The target is a WXG100 family type VII secretion protein from Lachnospiraceae, possibly a single domain of it. The site is a long, mostly helical face where leucines, isoleucines and methionines lie among polar and charged side chains. The designs are 88-residue minibinders. All structures and outcomes here are model predictions, not experimental results.

Target sequence: MSRIDIDLQRALRQADQIDGLAGQLEKLAGNRLGTSLQNLSAGWKGESAGLYCEKGNRLAGNMAQTARNMKVTAENIRIAARRIYNAEKKAEELAKKRTYGGN

Starting design: DDDDDDEIIKLLSKIIELLEKVLESNFSSDEEEKEVVRKKVVNNLRGLYRSLKGNFKELVEFFKAFGKNPDDPEVEPVFEEFEEEEKS

Predicted complex (target, then binder):
């Protein structure tokens, strides 16, 4: 397997790892943090509880958005890696044509 | 609850470490066409890194106060501050 092939496979694997972690983050931010805030709101009354829950809701939303942005970034990594792979393979083929057909 | 809080924090740390590894491993070459394609990904990764670090600090502070007894020295000033505003 060439270095060009190894670089592509590494980038694709890293994109898959980012997707996996994004899924875990989305699940924890949506399910665990949201449930904890609902329980807190139900059990703790007053203006202090409201301000705390507003901060927690904003944080949960930021985490969910970050998870979505991670998935977009993973796809951009795949696109970039495939484009780089194709450009490197084309350059390799052109170099072989010069060597083989030169003269 | 405490174990769940640690789990989220550990997950964020894993993500930050992975993003640093991706930046080091795949996007340091200065070839012409590859550099143009890489700029978009590098910007995405740096934005994610900054957002995660900012959220990490706020998340730690949030979980330190979450579910704590008001008599706990680390949380007591936070609850007293909110209660003072309510009384005003």
């Amino acid at each position: 397997m060439s270095r060009i092939d190894i670089d592509l496979q590494r980038a694709l694997r890293q994109a898959d790892q980012i997707d996996g972690l994004a899924g875990q983050l989305e699940k924890l931010a949506g399910n665990r943090l949201g449930t904890s805030l609902q329980n807190l709101s139900a059990g703790w009354k007053g203006e202090s509880a409201g301000l705390y829950c507003e901060k927690g809701n904003r944080l949960a939303g930021n985490m969910a958005q970050t998870a979505r942005n991670m998935k977009v970034t993973a796809e951009n990594i795949r696109i970039a890696a495939r484009r780089i792979y194709n450009a490197e393979k084309k350059a390799e083929e052109l170099a072989k044509k010069r060597t083989y057909g030169g003269n | 609850d405490d174990d769940d809080d640690d789990e989220i924090i550990k997950l964020l740390s894993k993500i930050i470490e992975l993003l640093e590894k991706v930046l080091e491993s795949n996007f340091s070459s200065d070839e012409e066409e590859k550099e143009v394609v890489r700029k978009k990904v590098v910007n995405n990764l740096r934005g994610l890194y900054r957002s995660l670090k900012g959220n990490f600090k706020e998340l730690v502070e949030f979980f330190k106060a979450f579910g704590k007894n008001p008599d706990d020295p680390e949380v007591e000033p936070v609850f007293e501050e909110f209660e003072e505003e309510e009384k005003s």

Each candidate is compared with the parent sequence, the best design so far. Residues belong to the binder unless marked as the target's.

## Candidate 1

What does Lys34→Ile do in the loop before helix 2?

Result: Predicted binding is about the same. Ile keeps the contact with target Ile84 but cannot form lysine's salt bridge to target Glu88, suggesting that the bridge is dispensable. The parent sequence stays.

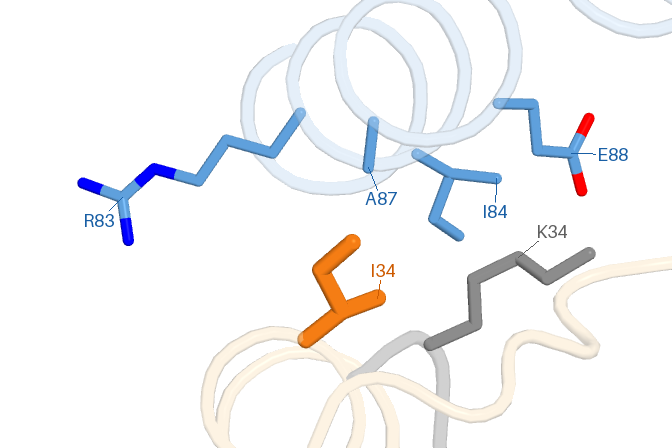
Lys34→Ile near target Ile84 and Glu88, with the old side chain gray, the new one orange and target residues blue. The close-ups each come from a single predicted structure, whose polar contacts are dashed; only those that persist from model to model count as bonds in the text.

## Candidate 2

How do Lys14→Glu in helix 1 and Leu48→Phe in helix 2 fare?

Result: The pair is predicted to weaken binding and is dropped. Lys14 only grazes target Leu21, while Leu48 nestles against target Asn69, Met70 and Thr73. A phenyl ring might crowd that spot, but the model cannot place this candidate reliably, so the cause is uncertain.

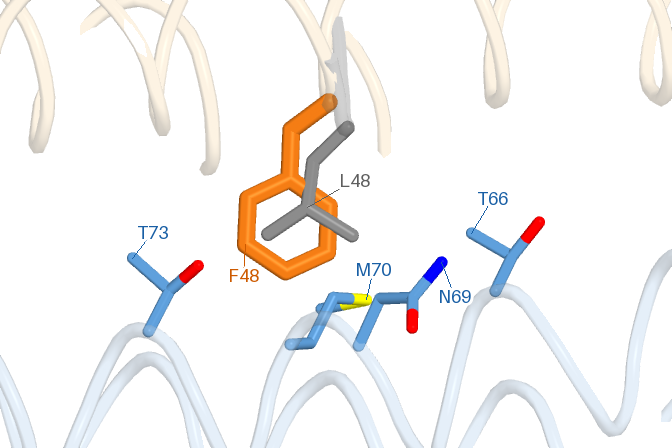
Leu48→Phe with target Thr66, Asn69, Met70 and Thr73.

## Candidate 3

What follows from Leu12→Gln and Lys21→Met, both in helix 1?

Result: The model sees no real change, and neither is kept. Polar Gln gives up leucine's hydrophobic contact with target Leu25, and Met, like Lys, only brushes target Gln14. New contacts from Phe27 to target Ala80 and Ile84 may compensate.

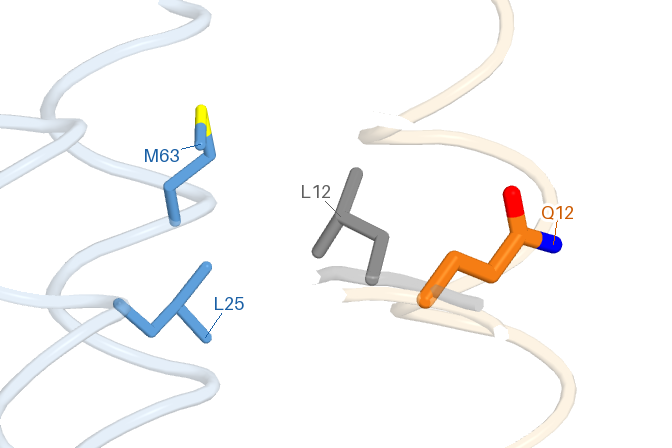
Leu12→Gln beside target Leu25 and Met63.

## Candidate 4

What about Asp4→Gln, near the start of helix 1?

Result: This mutation is predicted to strengthen binding, and it enters the parent sequence. Asp's salt bridge to target Arg32 gives way to a contact with target Asn31 and a hydrogen bond to target Thr35. The longer, neutral side chain may let the helix settle better, since Ile8 now reaches target Met63.

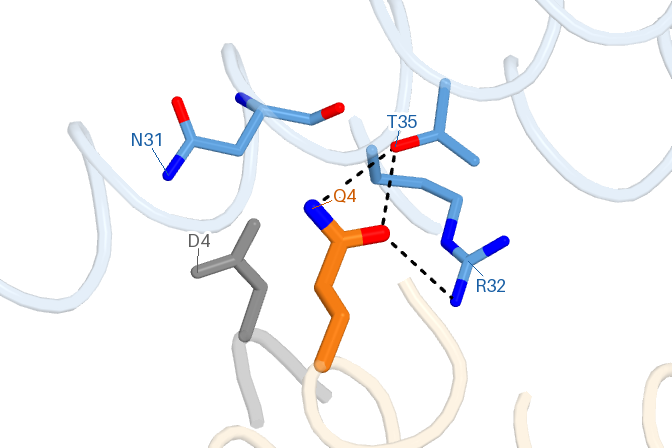
Asp4→Gln among target Asn31, Arg32 and Thr35.

## Candidate 5

How does the binder respond to Asp1→Ser, Lys21→Val, Asn26→His and Ser51→Thr?

Result: The set brings a predicted loss and is discarded. In the loop after helix 1, His loses asparagine's hydrogen bond to target Gln14, and neighboring Ser25 lets go of target Arg10. Thr51 also makes less contact with target Thr66, while positions 1 and 21 are marginal throughout. The disrupted loop is a plausible, unproven cause.

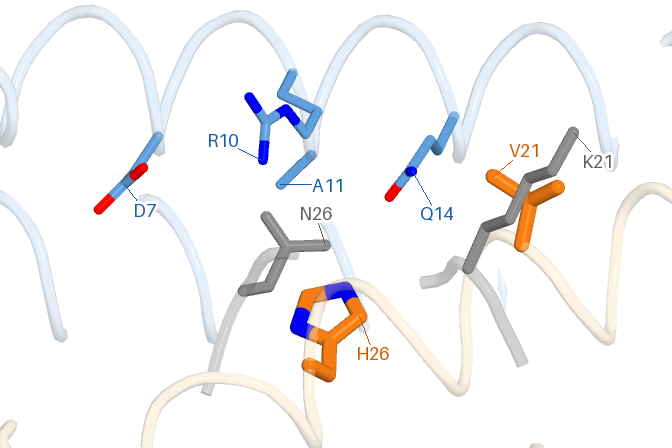
Asn26→His and Lys21→Val near target Arg10, Ala11 and Gln14.

## Candidate 6

What happens with Asn44→Glu in helix 2?

Result: By the model, this candidate is less likely to bind, so Asn stays. Glu keeps the hydrogen bond to target Asn76 and adds one to target Thr73, which looks helpful. Elsewhere, Ile8 leaves target Met63 as other contacts come and go. The local chemistry does not explain the outcome.

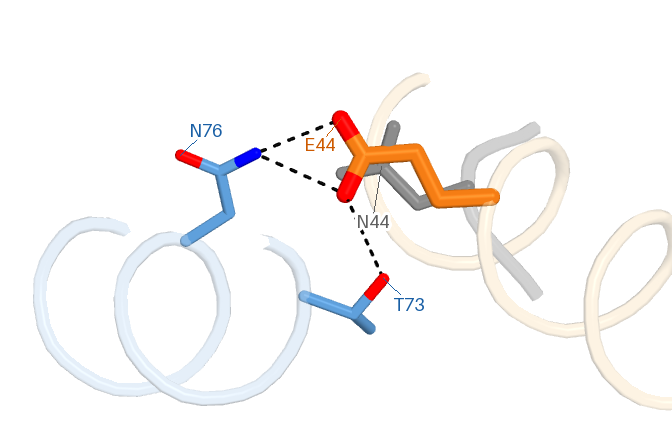
Asn44→Glu facing target Thr73 and Asn76.

## Candidate 7

What comes of combining Lys34→Ser, Val37→Glu, Asn55→Gln and Ala65→Ile?

Result: A large predicted gain makes this the new parent sequence. Ser34 gives up the salt bridge to target Glu88, while Glu37 in helix 2 forms one with target Arg83. Farther along, Gln55 keeps asparagine's hydrogen bond to target Thr66 and, being longer, also reaches target Leu59 and the backbone of target Asn62. In the following loop, Ile65 offers a larger hydrophobic surface that meets target Tyr52. No single mutation can claim the credit.

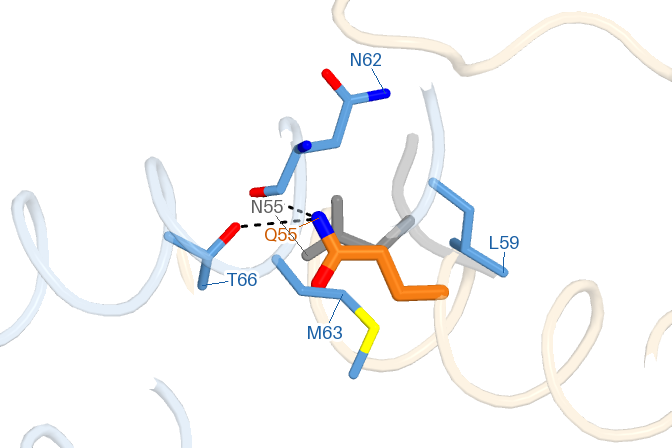
Asn55→Gln with target Leu59, Asn62, Met63 and Thr66.

## Candidate 8

Does Val75→Leu in helix 3 matter?

Result: Predicted binding hardly moves, and Val remains. It only skims target Tyr52, and Leu finds no lasting partner, so this position appears peripheral.

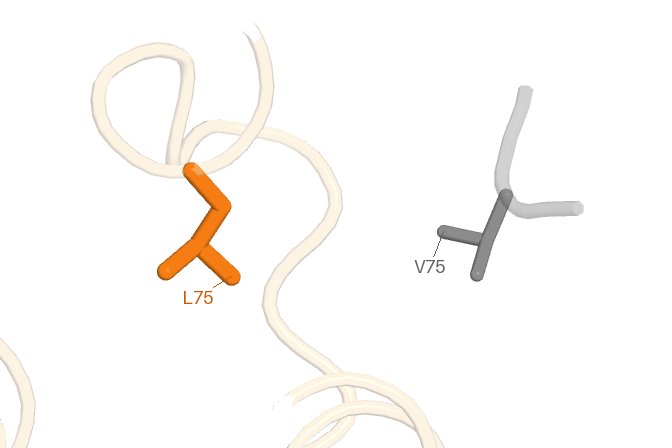
Val75→Leu, with the old binder overlaid on the new pose and no target residue near enough to draw.

## Candidate 9

What does the charge introduced by Gln55→Glu do?

Result: The prediction is essentially unchanged, so Gln is retained. The similarly shaped Glu still touches target Leu59 and Met63 and hydrogen-bonds to target Thr66. It loses the bond to the backbone of target Asn62, which therefore seems optional.

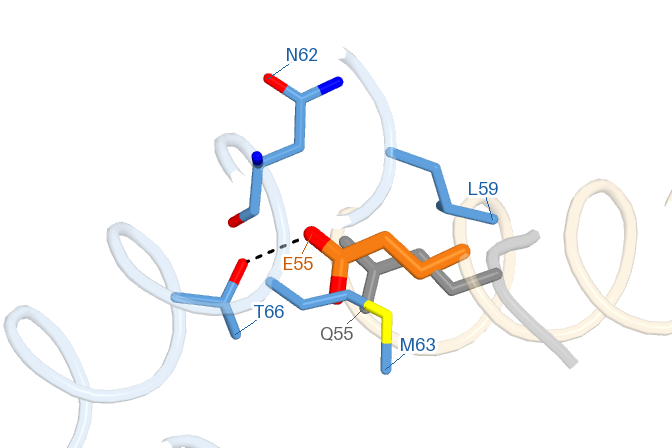
Gln55→Glu against target Leu59, Asn62, Met63 and Thr66.

## Candidate 10

How do Val22→Ser, Glu33→Ala, Glu37→Lys and Leu52→Val play out?

Result: Together they are predicted to impair binding and are rejected. Lys37 replaces the salt bridge to target Arg83 with a like charge, and Ala33 loses a faint contact with that arginine. The smaller Ser22 and Val52 pull back from target Gln14 and Thr66, respectively. Repulsion and looser packing could both contribute.

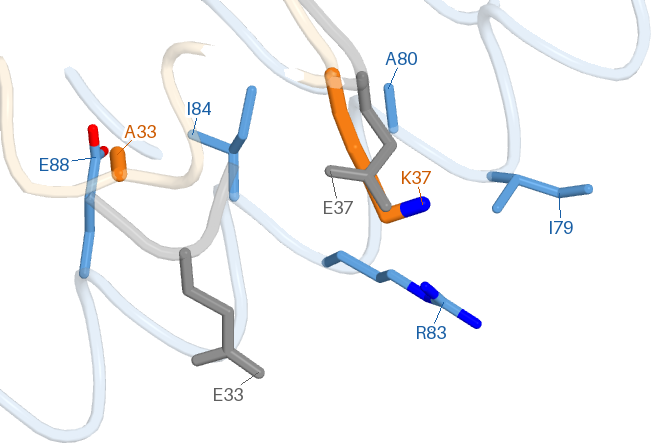
Glu37→Lys and Glu33→Ala near target Ala80, Arg83 and Ile84.

## Candidate 11

What is the effect of Arg38→Phe in helix 2 with Glu80→Asp in helix 3?

Result: The predicted loss is large, and the parent sequence stands. Arg38 lies against target Ile84, whereas Phe holds no contact, and the binder shifts. Shortening Glu80 removes only a glancing touch with target Lys55. The rigid ring is the likelier culprit, though neither mutation is tested alone.

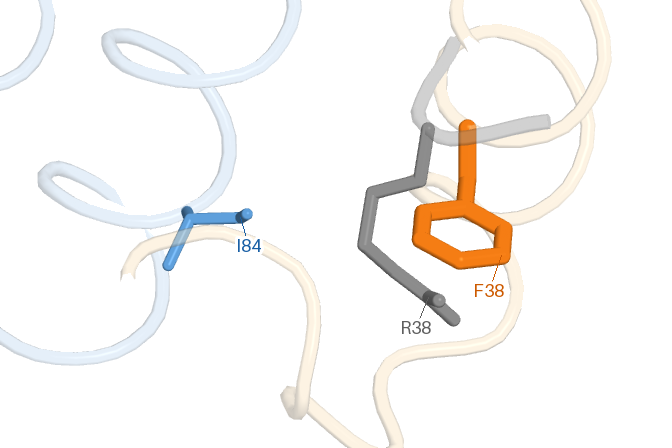
Arg38→Phe beside target Ile84.

## Candidate 12

What if Asn44→Gly removes that side chain altogether?

Result: Binding is predicted to hold roughly steady, and the mutation is not adopted. Gly loses the hydrogen bond to target Asn76 and scarcely meets target Thr73, so asparagine's contacts seem to contribute little.

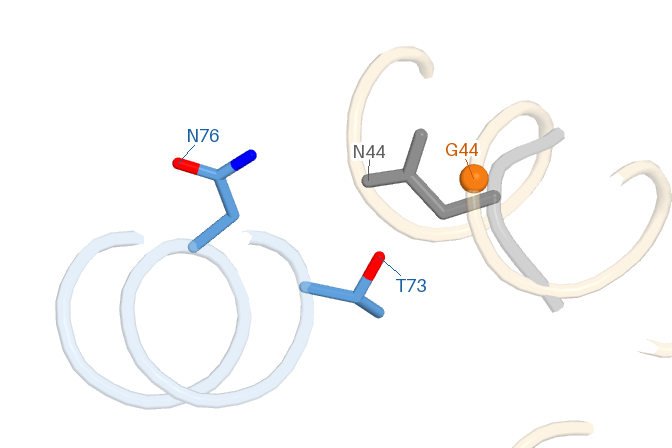
Asn44→Gly opposite target Thr73 and Asn76.

## Candidate 13

Where do Asn44→Ala, Glu81→Trp, Phe82→Asp and Ser88→Asn lead?

Result: This combination is less likely to bind, by the model, and is set aside. Ala44 keeps contact with target Thr73 without the hydrogen bond, which Gly also lacked at no evident cost. Positions 81 and 88 stay off the interface, Asp82 trades a faint contact with target Lys55 for one with target Lys45, and Pro70 leaves target Trp44. Replacing an aromatic ring with a charge may unsettle helix 3.

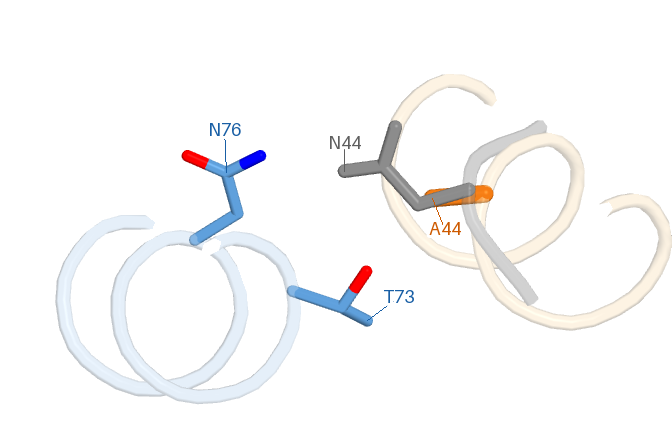
Asn44→Ala next to target Thr73 and Asn76.

## Candidate 14

What do Asp5→Tyr, Leu12→Val, Gln55→Leu and Pro70→Phe do together?

Result: They are predicted to weaken binding, and none is carried forward. Tyr5 loses aspartate's salt bridge to target Arg32, the shorter Val12 leaves target Met63, and loop residue Phe70 misses proline's contact with target Trp44. Leu55 stays at the interface but cannot hydrogen-bond through its side chain. The binder also shifts, making blame hard to assign.

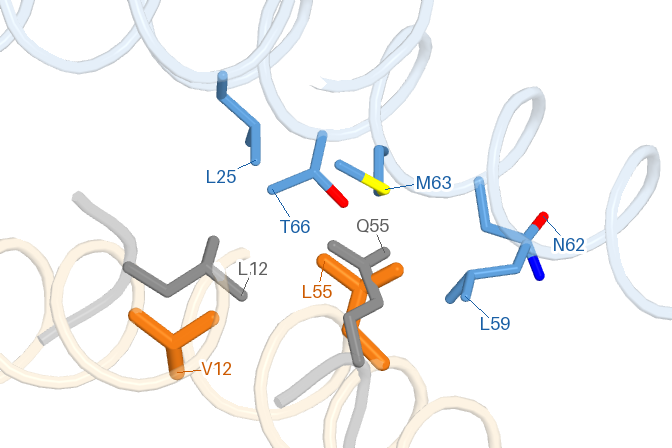
Gln55→Leu and Leu12→Val near target Leu25, Asn62, Met63 and Thr66.

## Candidate 15

How does the isomer swap Leu48→Ile fare?

Result: It is predicted to impair binding severely, so Leu stays. Ile touches the same target residues, Asn69, Met70 and Thr73, yet distant contacts with target Leu28 and Ile84 disappear. Ile branches closer to the backbone, which may change how helix 2 sits, although the local contacts show no cause.

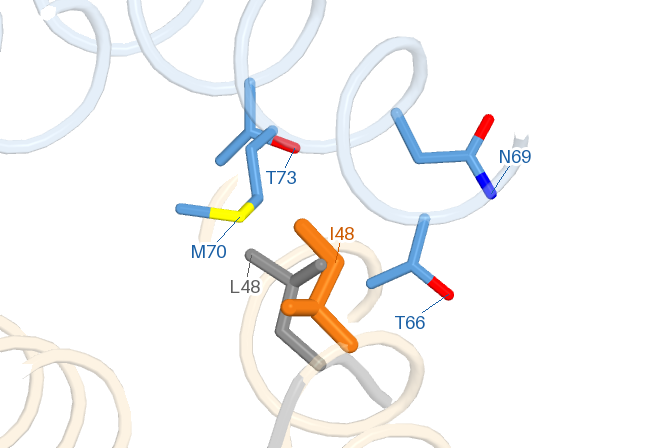
Leu48→Ile against target Thr66, Asn69, Met70 and Thr73.

## Candidate 16

What about Val41→Tyr, Leu48→Tyr, Glu76→Met and Val78→Glu?

Result: The model predicts a large loss, and the parent sequence is kept. Both tyrosines add hydrogen bonds, Tyr41 to the backbone of target Asn76 and Tyr48 to target Thr73 and the backbone of target Asn69. However, the binder moves, and helix 1 loses contacts with target Gln24, Leu28 and Arg32. Met76 and Glu78 make no lasting contact. The rings may be too bulky for places that Val and Leu filled.

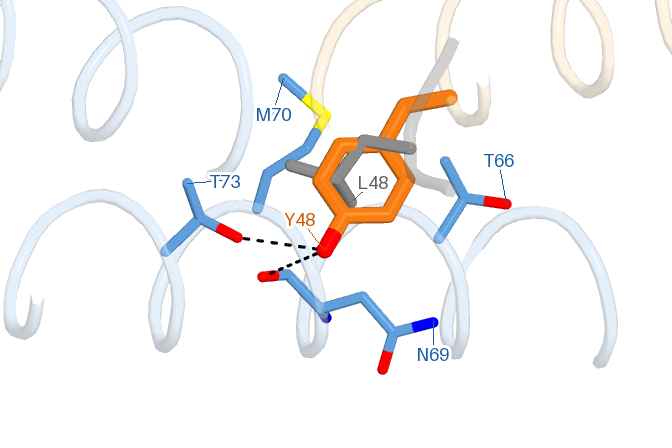
Leu48→Tyr with target Thr66, Asn69, Met70 and Thr73.

## Candidate 17

What happens when Asn44→Glu is paired with Leu59→Ala in helix 2?

Result: The pair is predicted to improve binding, and both are kept. Glu44 again hydrogen-bonds to target Thr73 and Asn76, while Ala59 largely withdraws from target Leu59. In helix 1, Gln4 gains a hydrogen bond to target Ser36, Glu7 a salt bridge to target Arg32, and Ile8 a contact with target Leu33. The smaller Ala may allow this adjustment. Still, Glu44 alone was a predicted loss in an earlier parent sequence, so either its partner or the changed background could explain the difference.

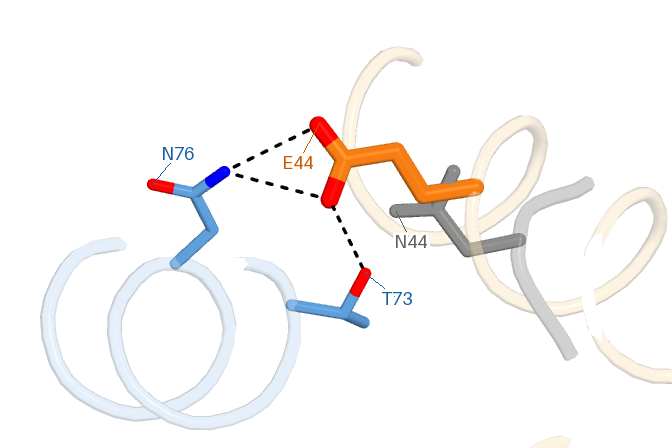
Asn44→Glu alongside target Thr73 and Asn76.

## The final design

Candidate 17 is the best overall, with a confidently modelled interface and a large predicted gain over the start. It carries Asp4→Gln, Lys34→Ser, Val37→Glu, Asn44→Glu, Asn55→Gln, Leu59→Ala and Ala65→Ile.

Final sequence: DDDQDDEIIKLLSKIIELLEKVLESNFSSDEEESEVERKKVVNELRGLYRSLKGQFKEAVEFFKIFGKNPDDPEVEPVFEEFEEEEKS

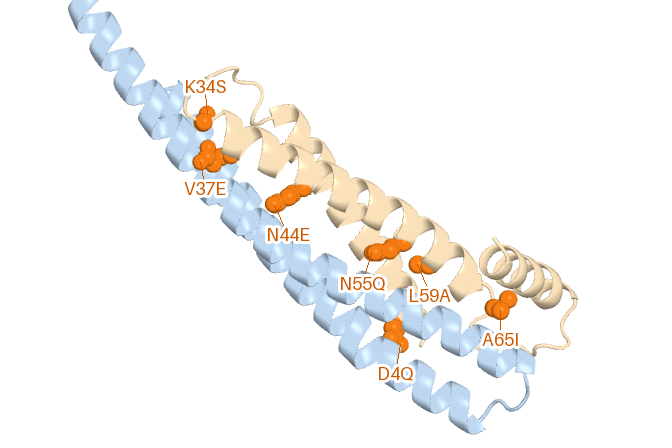
The final complex, with the target pale blue, the binder pale orange and side chains that differ from the start as orange spheres.

## What this target wants

The predictions favor a long hydrophobic interface. In helix 1, Ile8, Leu11, Ile15 and Leu18 cover the strip containing target Ile18, Leu21, Leu25 and Leu28. In helix 2, Val41, Leu45, Leu48 and Leu52 follow the target from Ile77 to Thr66, and Phe62, Ile65 and Phe66 gather around target Tyr52. Many of these are never varied, but position 48 clearly prefers leucine: every replacement is in a candidate with weaker predicted binding, including Ile alone.

Among polar positions, the model favors Gln at 4 and accepts Gln or Glu at 55, within hydrogen-bonding reach of target Thr66. With less certainty, it favors an acid at 37 facing target Arg83, Asn at 26, Arg at 38, and Glu44 together with Ala59. The salt bridge from position 34 appears expendable.

The predictions argue against reshaping position 48 and, more tentatively, against aromatic rings at 38 or 41 and a positive charge beside target Arg83. Extra hydrogen bonds alone do not ensure a predicted gain, and they seem most useful when the rest of the binder stays well seated.